The starting design was a 67-residue minibinder whose three helices lay against the flagellar assembly factor FliW from Eubacteriales.

Target sequence: MNTRYFGDVPVDEKEIITFDSGIFGFEDKTKYMLLSFLDESGESSEDLFMCLQSTEDPDLAFIVMNPYFICADYNPYQMDEKFLSEIHLGQQTKHTVYCIAVVRDRFEDSTINLKCPIIINLENRQAKQFILEDSDYSMRHPVAERED

Starting binder: SRANFSDAQVRAMQERVGAFRALSREAVRRGQDRVVRFFERRLEQLGLDPAALGDILARATGLEPPQ

Structure prediction before any mutation:
């Protein structure tokens, strides 16, 4: 697949992540893959940021970050359990959490959407983006700020 | 009802995802700088104007274009 940001990358169907109802504002795209931002030496920096690349639109991608790097007690489970069941996620299910980031050329201007986490069920590769409506989390939390 | 999990259940789920200790501000800056340098190299590879960096970064976020 010839992607806008990563050039030509292989699509491994076993690694495709399928989103229930897509990502907000882009609901017509449901299939994504995760790509690492490697430096020129091929070194990964703990994968602090990842690219969530659509496999259906080569120009559509998101920069995502694990929110626990800046908010160690982050609670992304503030929703009705029925919404987690849409991706078959129970209390013992192996999963991961990402938030969409807006990366600016100035670090001080970069933000992360802590209010709308993406949860990926790693056992079946189903994902969903949630809105934590009952939380005080910001959609535009500065990446440079430590929370609590 | 929106909060179906107890505090103990939430902590157990957080431990299952391998919740990390918060990183230093400098470690997060270095990670963010790698992303910016990646797109700088991509612009160079495509022969595009370096001034397009802000625009390509905004498009790569999908949700908050520069205004």
């Amino acid at each position: 697949m010839n992607t806008r940001y990563f050039g030509d990358v292989p699509v491994d169907e076993k690694e495709i992540i399928t989103f229930d109802s897509g990502i907000f504002g882009f609901e017509d795209k449901t299939k994504y893959m995760l790509l690492s931002f490697l430096d020129e030496s091929g070194e990964s920096s703990e994968d602090l940021f990842m690219c969530l690349q659509s496999t259906e639109d080569p120009d559509l991608a998101f920069i995502v970050m694990n929110p626990y790097f800046i908010c160690a007690d982050y609670n992304p489970y503030q929703m009705d359990e029925k919404f987690l069941s849409e991706i078959h996620l129970g209390q013992q299910t192996k999963h991961t959490v990402y938030c969409i980031a807006v990366v600016r050329d100035r670090f001080e201007d970069s933000t992360i959407n802590l209010k709308c986490p993406i949860i990926i069920n790693l056992e079946n590769r189903q994902a969903k983006q949630f809105i934590l409506e009952d939380s005080d989390y910001s959609m535009r939390h500065p990446v440079a700020e430590r929370e609590d | 009802s929106r909060a179906n999990f107890s505090d103990a259940q939430v902590r157990a789920m957080q431990e299952r995802v391998g919740a990390f200790r918060a990183l230093s501000r400098e470690a997060v800056r270095r990670g963010q700088d790698r992303v910016v340098r990646f797109f700088e190299r991509r612009l160079e590879q495509l022969g595009l104007d370096p001034a397009a960096l802000g625009d390509i970064l905004a498009r790569a976020t999908g949700l908050e274009p520069p205004q």

The binder's opening loop and first helix rested on target Tyr68, Tyr77 and Gln91. Its second helix covered a hydrophobic surface formed by target Phe37, Phe49, Val103 and Phe107, with arginines reaching nearby acidic residues. The third helix met target Tyr5 and the loop from Val102 to Asp105. All structures and binding effects described here were computed, not measured.

The first trial put methionine in place of Ile56 and isoleucine in place of Ala60, two third-helix residues that leaned on target Tyr5. The pair was predicted to boost binding, and this variant became the current lead. Both new residues still touched Tyr5, while Ile60 added a backbone hydrogen bond to it and reached target Ala61, Phe62 and Ile63. The larger side chain probably filled space that alanine had left empty.

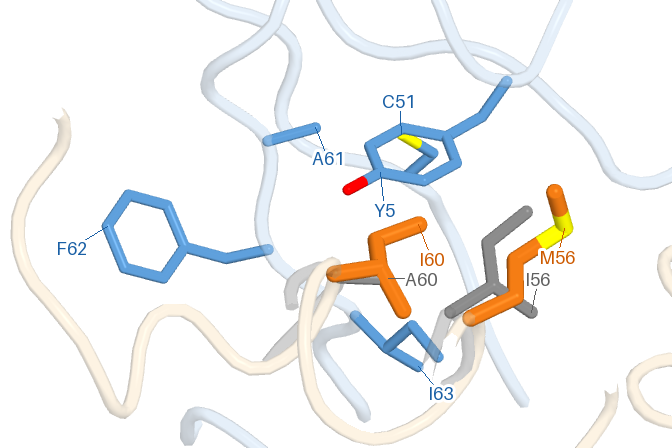
Isoleucine in place of Ala60 and methionine in place of Ile56 near target Tyr5, Phe62 and Ile63, with old side chains gray, new ones orange and target residues blue. In every panel, a dashed line is a polar contact in that particular model; only those that persist from model to model count as bonds in the text.

Next came glutamate in place of Arg29, which lay against target Phe107, and methionine in place of the new Ile60. Predicted binding diminished. The binder adopted another pose, with Glu29 lacking a steady partner and the Met60 backbone bonding to target Lys115. A negative charge near target Glu108, or a poorer fit at position 60, could have been responsible.

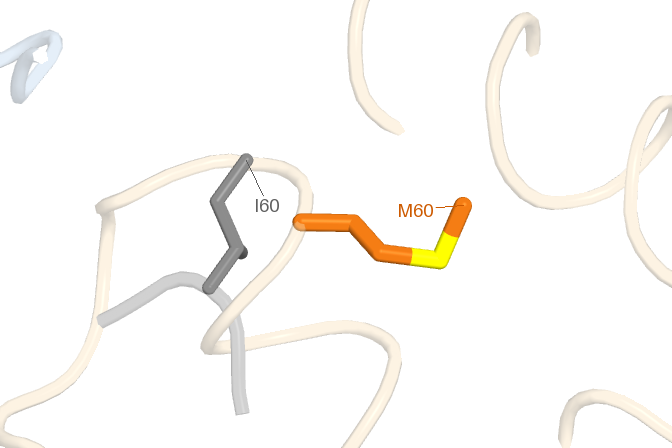
Methionine in place of binder Ile60.

Valine in place of Ala22, a loop residue that grazed target Phe69, was paired with methionine in place of Arg25, which touched target Phe107 and formed a salt bridge with Glu108. These substitutions were predicted to diminish binding. In a changed pose, Met25 met target Val102 and Val22 made no lasting contact. Losing arginine's polar interactions may have loosened the start of the second helix.

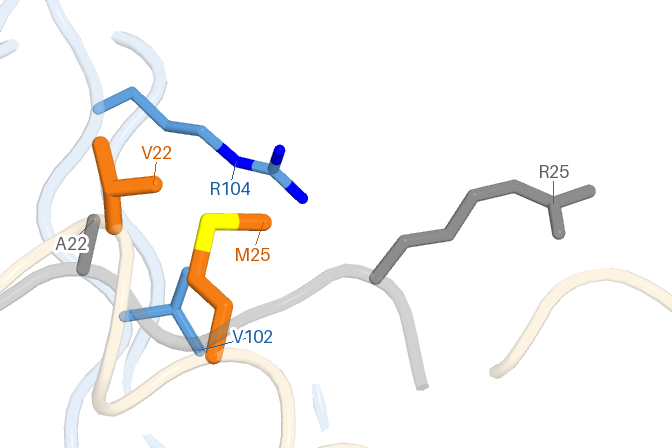
Methionine in place of Arg25 and valine in place of Ala22, with target Val102 and Arg104.

The fourth trial used alanine in place of both Val28, which contacted target Ile70 and Phe107, and Phe39, which contacted target Tyr5 and Phe37. Computed binding diminished sharply. The binder shifted, leaving Ala28 brushing target Val102 and Ala39 unengaged. Trimming both side chains probably removed too much hydrophobic surface from the second helix.

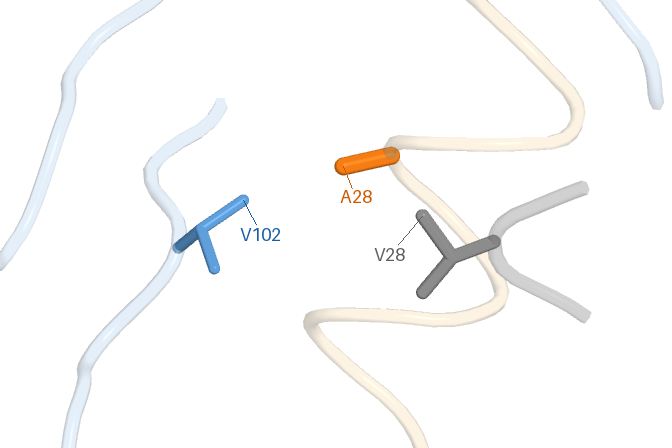
Alanine in place of Val28, with target Val102.

Proline was then tried in place of Asn4, which skimmed target Met79 and Glu81 from the opening loop, along with valine in place of Ile60, beside target Tyr5 and Ile63. This was predicted to boost binding, and both joined Met56 in the current lead. Pro4 settled against target Met79, Glu81 and Leu84, while Val60 kept most of isoleucine's packing and formed a backbone hydrogen bond with target Phe62. Proline may have stiffened the loop in a useful shape, though either substitution could have supplied the gain.

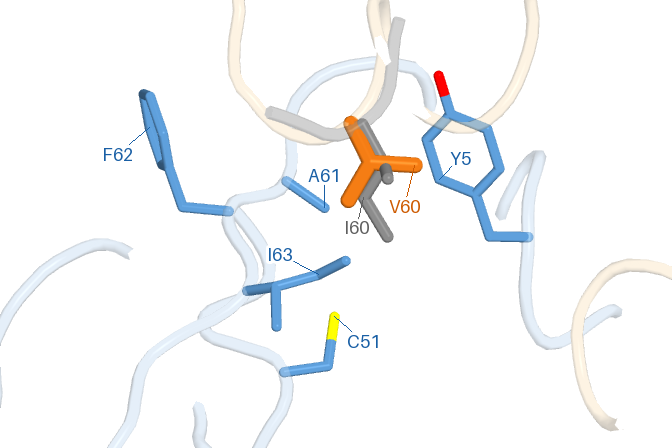
Valine in place of Ile60, with target Tyr5, Phe62 and Ile63.

The sixth trial combined alanine in place of Arg29, the neighbor of target Phe107, with histidine in place of Arg37, which had no steady target contact. Binding was predicted to diminish greatly. Neither new residue engaged the target, and binder Arg25 and Phe39 lost interactions with target Ala144 and Tyr5, respectively. Arginine's long side chain may have steadied the helix by lying against the aromatic ring.

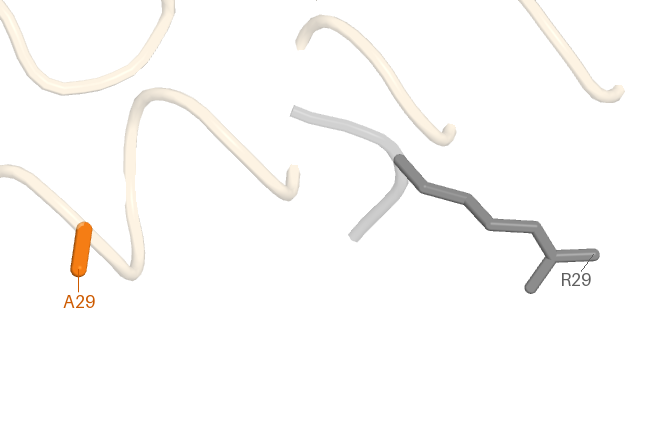
Alanine in place of binder Arg29.

Isoleucine in place of Val35 came with tyrosine in place of Val36. Val35 had nestled among target Phe37, Phe49 and Val103, whereas Val36 only brushed the target's Val103 loop. The prediction was for much diminished binding. The pose changed, taking Ile35 to a different patch around target Phe24 and Ile131 and leaving Tyr36 without a partner. The original site perhaps had no room for the added bulk.

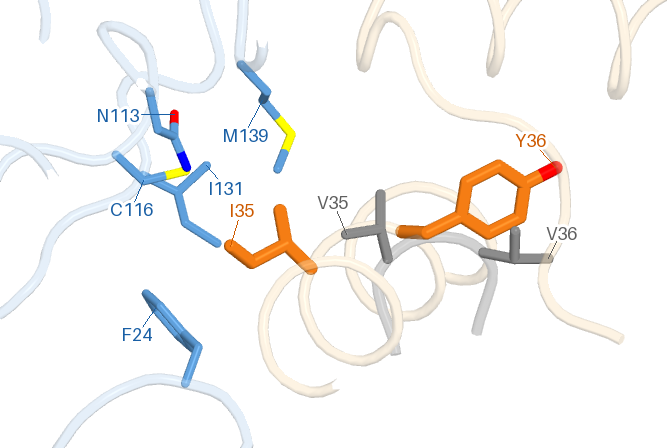
Isoleucine in place of Val35 and tyrosine in place of Val36, with target Phe24, Cys116, Ile131 and Met139.

Another trial set valine in place of Ala19, a loop residue on target Tyr68, and proline in place of Arg29, on target Phe107. Predicted binding diminished steeply, and the binder could not be placed reliably. Proline lacks the backbone hydrogen-bond donor that a helix uses, so it may have distorted the second helix as well as removing a contact.

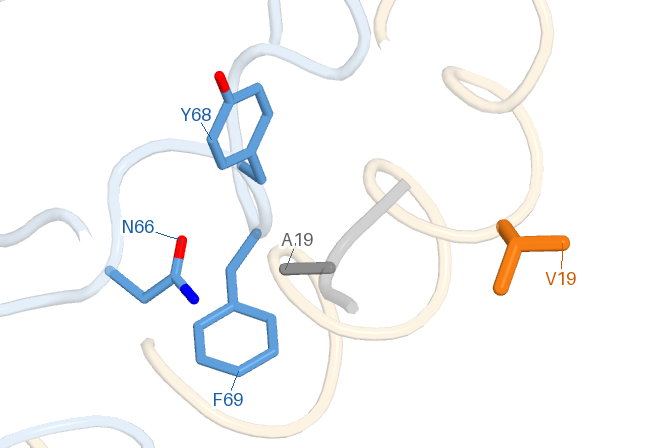
Valine in place of Ala19, with target Asn66, Tyr68 and Phe69.

Glycine in place of Pro4 and alanine in place of Val35 altered the contacts around target Leu84 and Phe49, respectively. Together they were predicted to diminish binding severely, and no dependable pose emerged. Glycine could have made the loop floppier, while alanine probably left a hollow in the hydrophobic center.

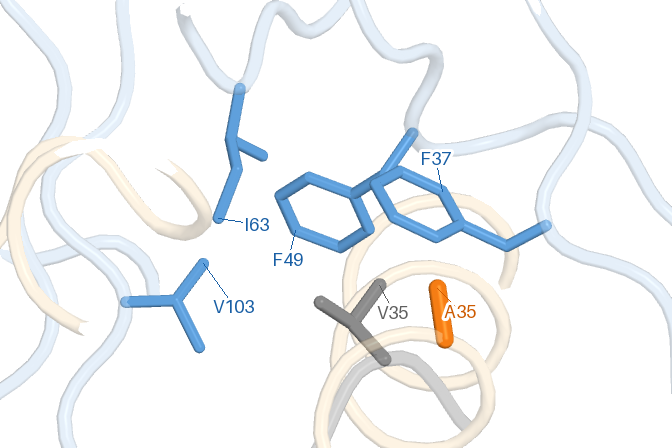
Alanine in place of Val35, with target Phe37, Phe49 and Val103.

The tenth trial introduced phenylalanine in place of Arg25, the salt-bridge partner of target Glu108, and tyrosine in place of Leu53, which lightly touched target Asp105 from the third helix. Modelled binding was greatly diminished. The binder sat differently, with Phe25 grazing target Arg104 and Tyr53 making no steady contact. Like methionine earlier, phenylalanine could not reproduce arginine's charge or hydrogen bonding, which may have mattered.

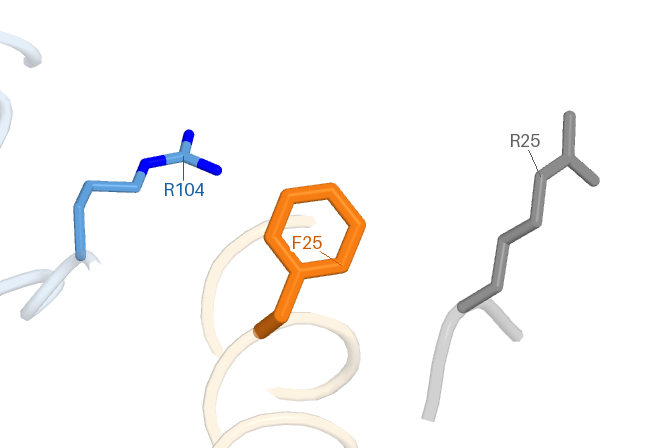
Phenylalanine in place of Arg25, with target Arg104.

Tryptophan in place of Val28, against target Ile70 and Phe107, was tested with methionine in place of Phe38, against target Phe6 and Phe37. The combination was predicted to diminish binding heavily and gave no trustworthy pose. Tryptophan was plausibly too large for valine's site, and methionine gave up ring-to-ring packing.

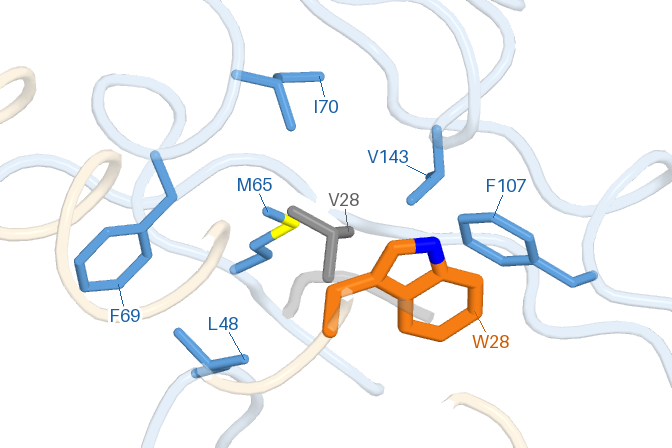
Tryptophan in place of Val28, with target Leu48, Ile70 and Phe107.

Tyrosine then went in place of both Phe5 and Leu23. Binder Phe5 had rested on target Tyr77, Leu84, Gly90 and Gln91, and Leu23 on target Leu48 and Phe69. Expected binding diminished by a wide margin. Binder Tyr5 gained a hydrogen bond to the target Leu89 backbone but left Tyr77, while Tyr23 kept only its packing on Phe69. Accommodating the hydroxyl at position 5 may have pulled the ring out of a better fit.

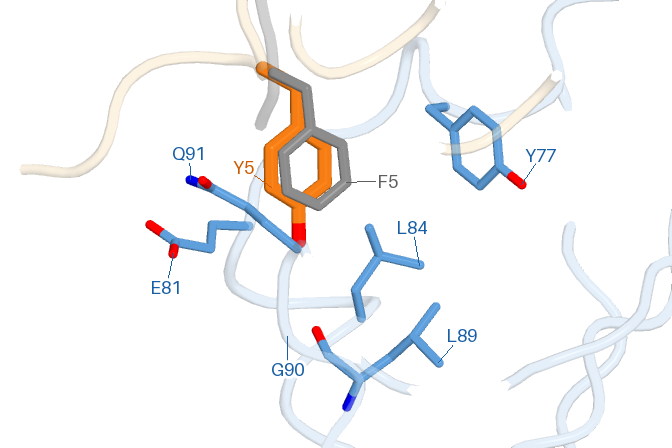
Tyrosine in place of binder Phe5, with target Tyr77, Leu84, Leu89 and Gln91.

The thirteenth trial put tryptophan in place of both Gln32 and Arg59. Gln32 had touched target Phe49, Val103 and Phe107 and hydrogen-bonded to Arg104 and Ser110, while Arg59 sat near the like-charged target Arg4. Predicted binding was essentially unchanged, so neither was kept. Trp32 preserved those hydrogen bonds but packed along target Asp105 to Phe107, and Trp59 brushed target Tyr5. New packing and relief of repulsion may have merely offset the lost contacts.

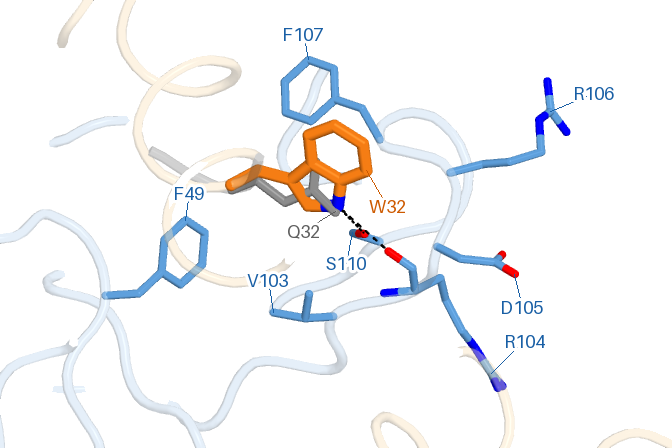
Tryptophan in place of Gln32, with target Phe49, Arg104, Phe107 and Ser110.

Methionine in place of Arg16, which bonded to the target Gln91 backbone from the first helix, accompanied asparagine in place of Phe39, which contacted target Tyr5, Phe37 and Ile63. Binding was predicted to diminish drastically, with no reliable placement. Asparagine seemed the likelier cause, since it put a small polar group on a hydrophobic patch, and the first trial had tolerated losing the Arg16 bond.

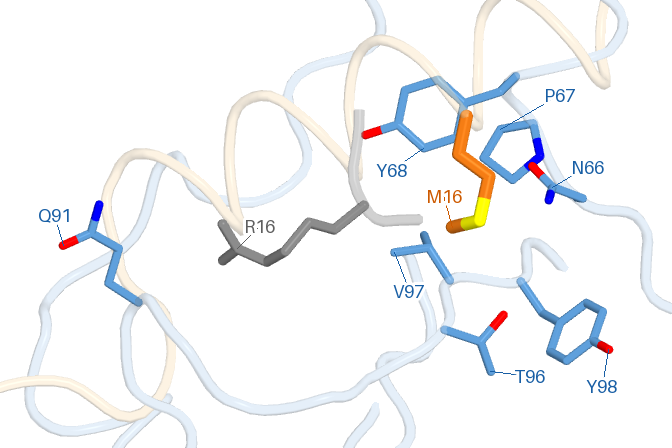
Methionine in place of Arg16, with target Tyr68, Gln91 and Val97.

In the loop before the second helix, proline in place of Arg21 and methionine in place of Ala22 changed residues that only skimmed the surface around target Tyr68. Computed binding held about level, and the current lead stayed. Pro21 had no steady contact, while Met22 spread over target Phe69 to Ala72 and Arg146 to Asp148. The contacts did not explain why this extra packing brought no benefit.

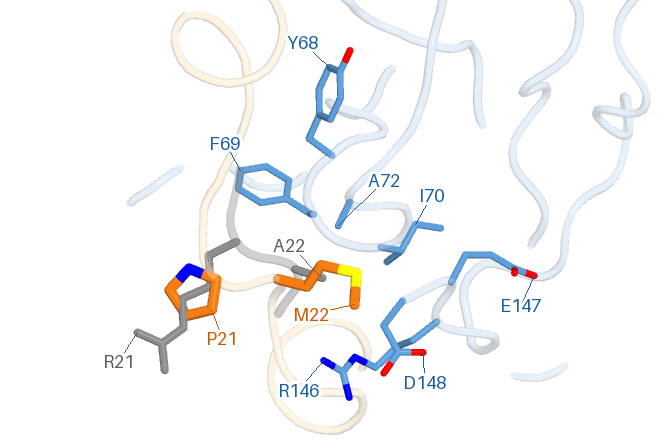
Methionine in place of Ala22 and proline in place of Arg21, with target Tyr68, Phe69 and Arg146.

Aspartate in place of Leu23, on target Leu48 and Phe69, was combined with histidine in place of Arg34, which formed a salt bridge with target Asp39 and a hydrogen bond with Ser45. Little change in binding was predicted, and neither was carried forward. Asp23 lost steady contact, and binder Arg25 lost its salt bridge. However, His34 lay against target Phe37 and Asp39, and binder Arg21 paired with target Glu46, possibly compensating.

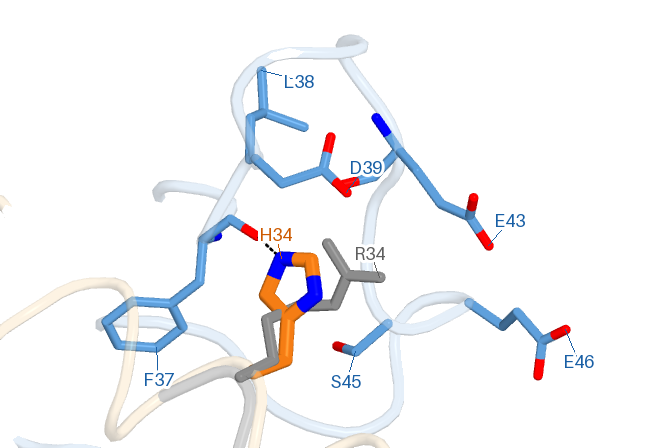
Histidine in place of Arg34, with target Phe37, Asp39 and Ser45.

Leucine in place of Ala3, which grazed target Met79, was tried with serine in place of Thr61, which touched target Val102. The pair was predicted to boost binding, and both entered the current lead. Leu3 packed against target Gln78, and Ser61 stayed on Val102. Their neighbors Pro4 and Val60 reached target Tyr77 and Ala61, respectively, suggesting that both ends of the binder had settled closer.

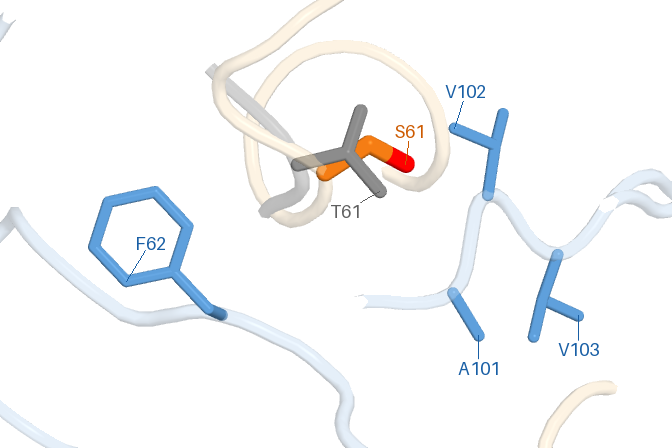
Serine in place of Thr61, with target Phe62 and Val102.

That variant was the best overall, with predicted binding far above that of the start. It carried Leu3, Pro4, Met56, Val60 and Ser61.

Final binder: SRLPFSDAQVRAMQERVGAFRALSREAVRRGQDRVVRFFERRLEQLGLDPAALGDMLARVSGLEPPQ

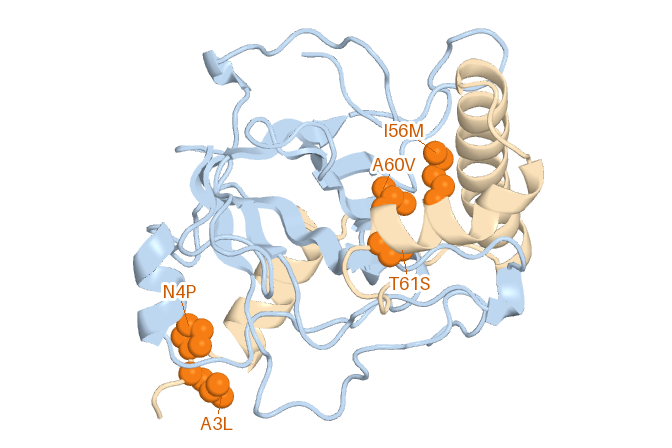
The whole final complex, with the target pale blue, the binder pale orange and side chains that differ from the start as orange spheres.

Against FliW, the predictions favored a second helix that kept its close hydrophobic fit: compact valines at binder positions 28 and 35, and phenylalanines at 38 and 39 against target Phe37 and its aromatic neighbors. They also favored arginines at 25 and 29 beside target Phe107, although the salt bridge from Arg25 was not always needed. Because substitutions came in pairs, these preferences remained inferences.

The gains came near the binder's ends. The favored opening loop presented nonpolar Leu3, Pro4 and Phe5 to the target stretch from Tyr77 to Leu84. The favored third helix set a branched hydrophobic residue at 60 against target Tyr5 and Ile63, accompanied by Met56 and a small Ser61. Binder positions 21, 22, 23, 32, 34 and 59 tolerated certain substitutions without benefit, so added contacts alone were a poor guide. The predictions argued against shrinking or enlarging the central valines, putting a small or polar residue at 39, removing the arginines at 25 and 29, or introducing proline into the second helix.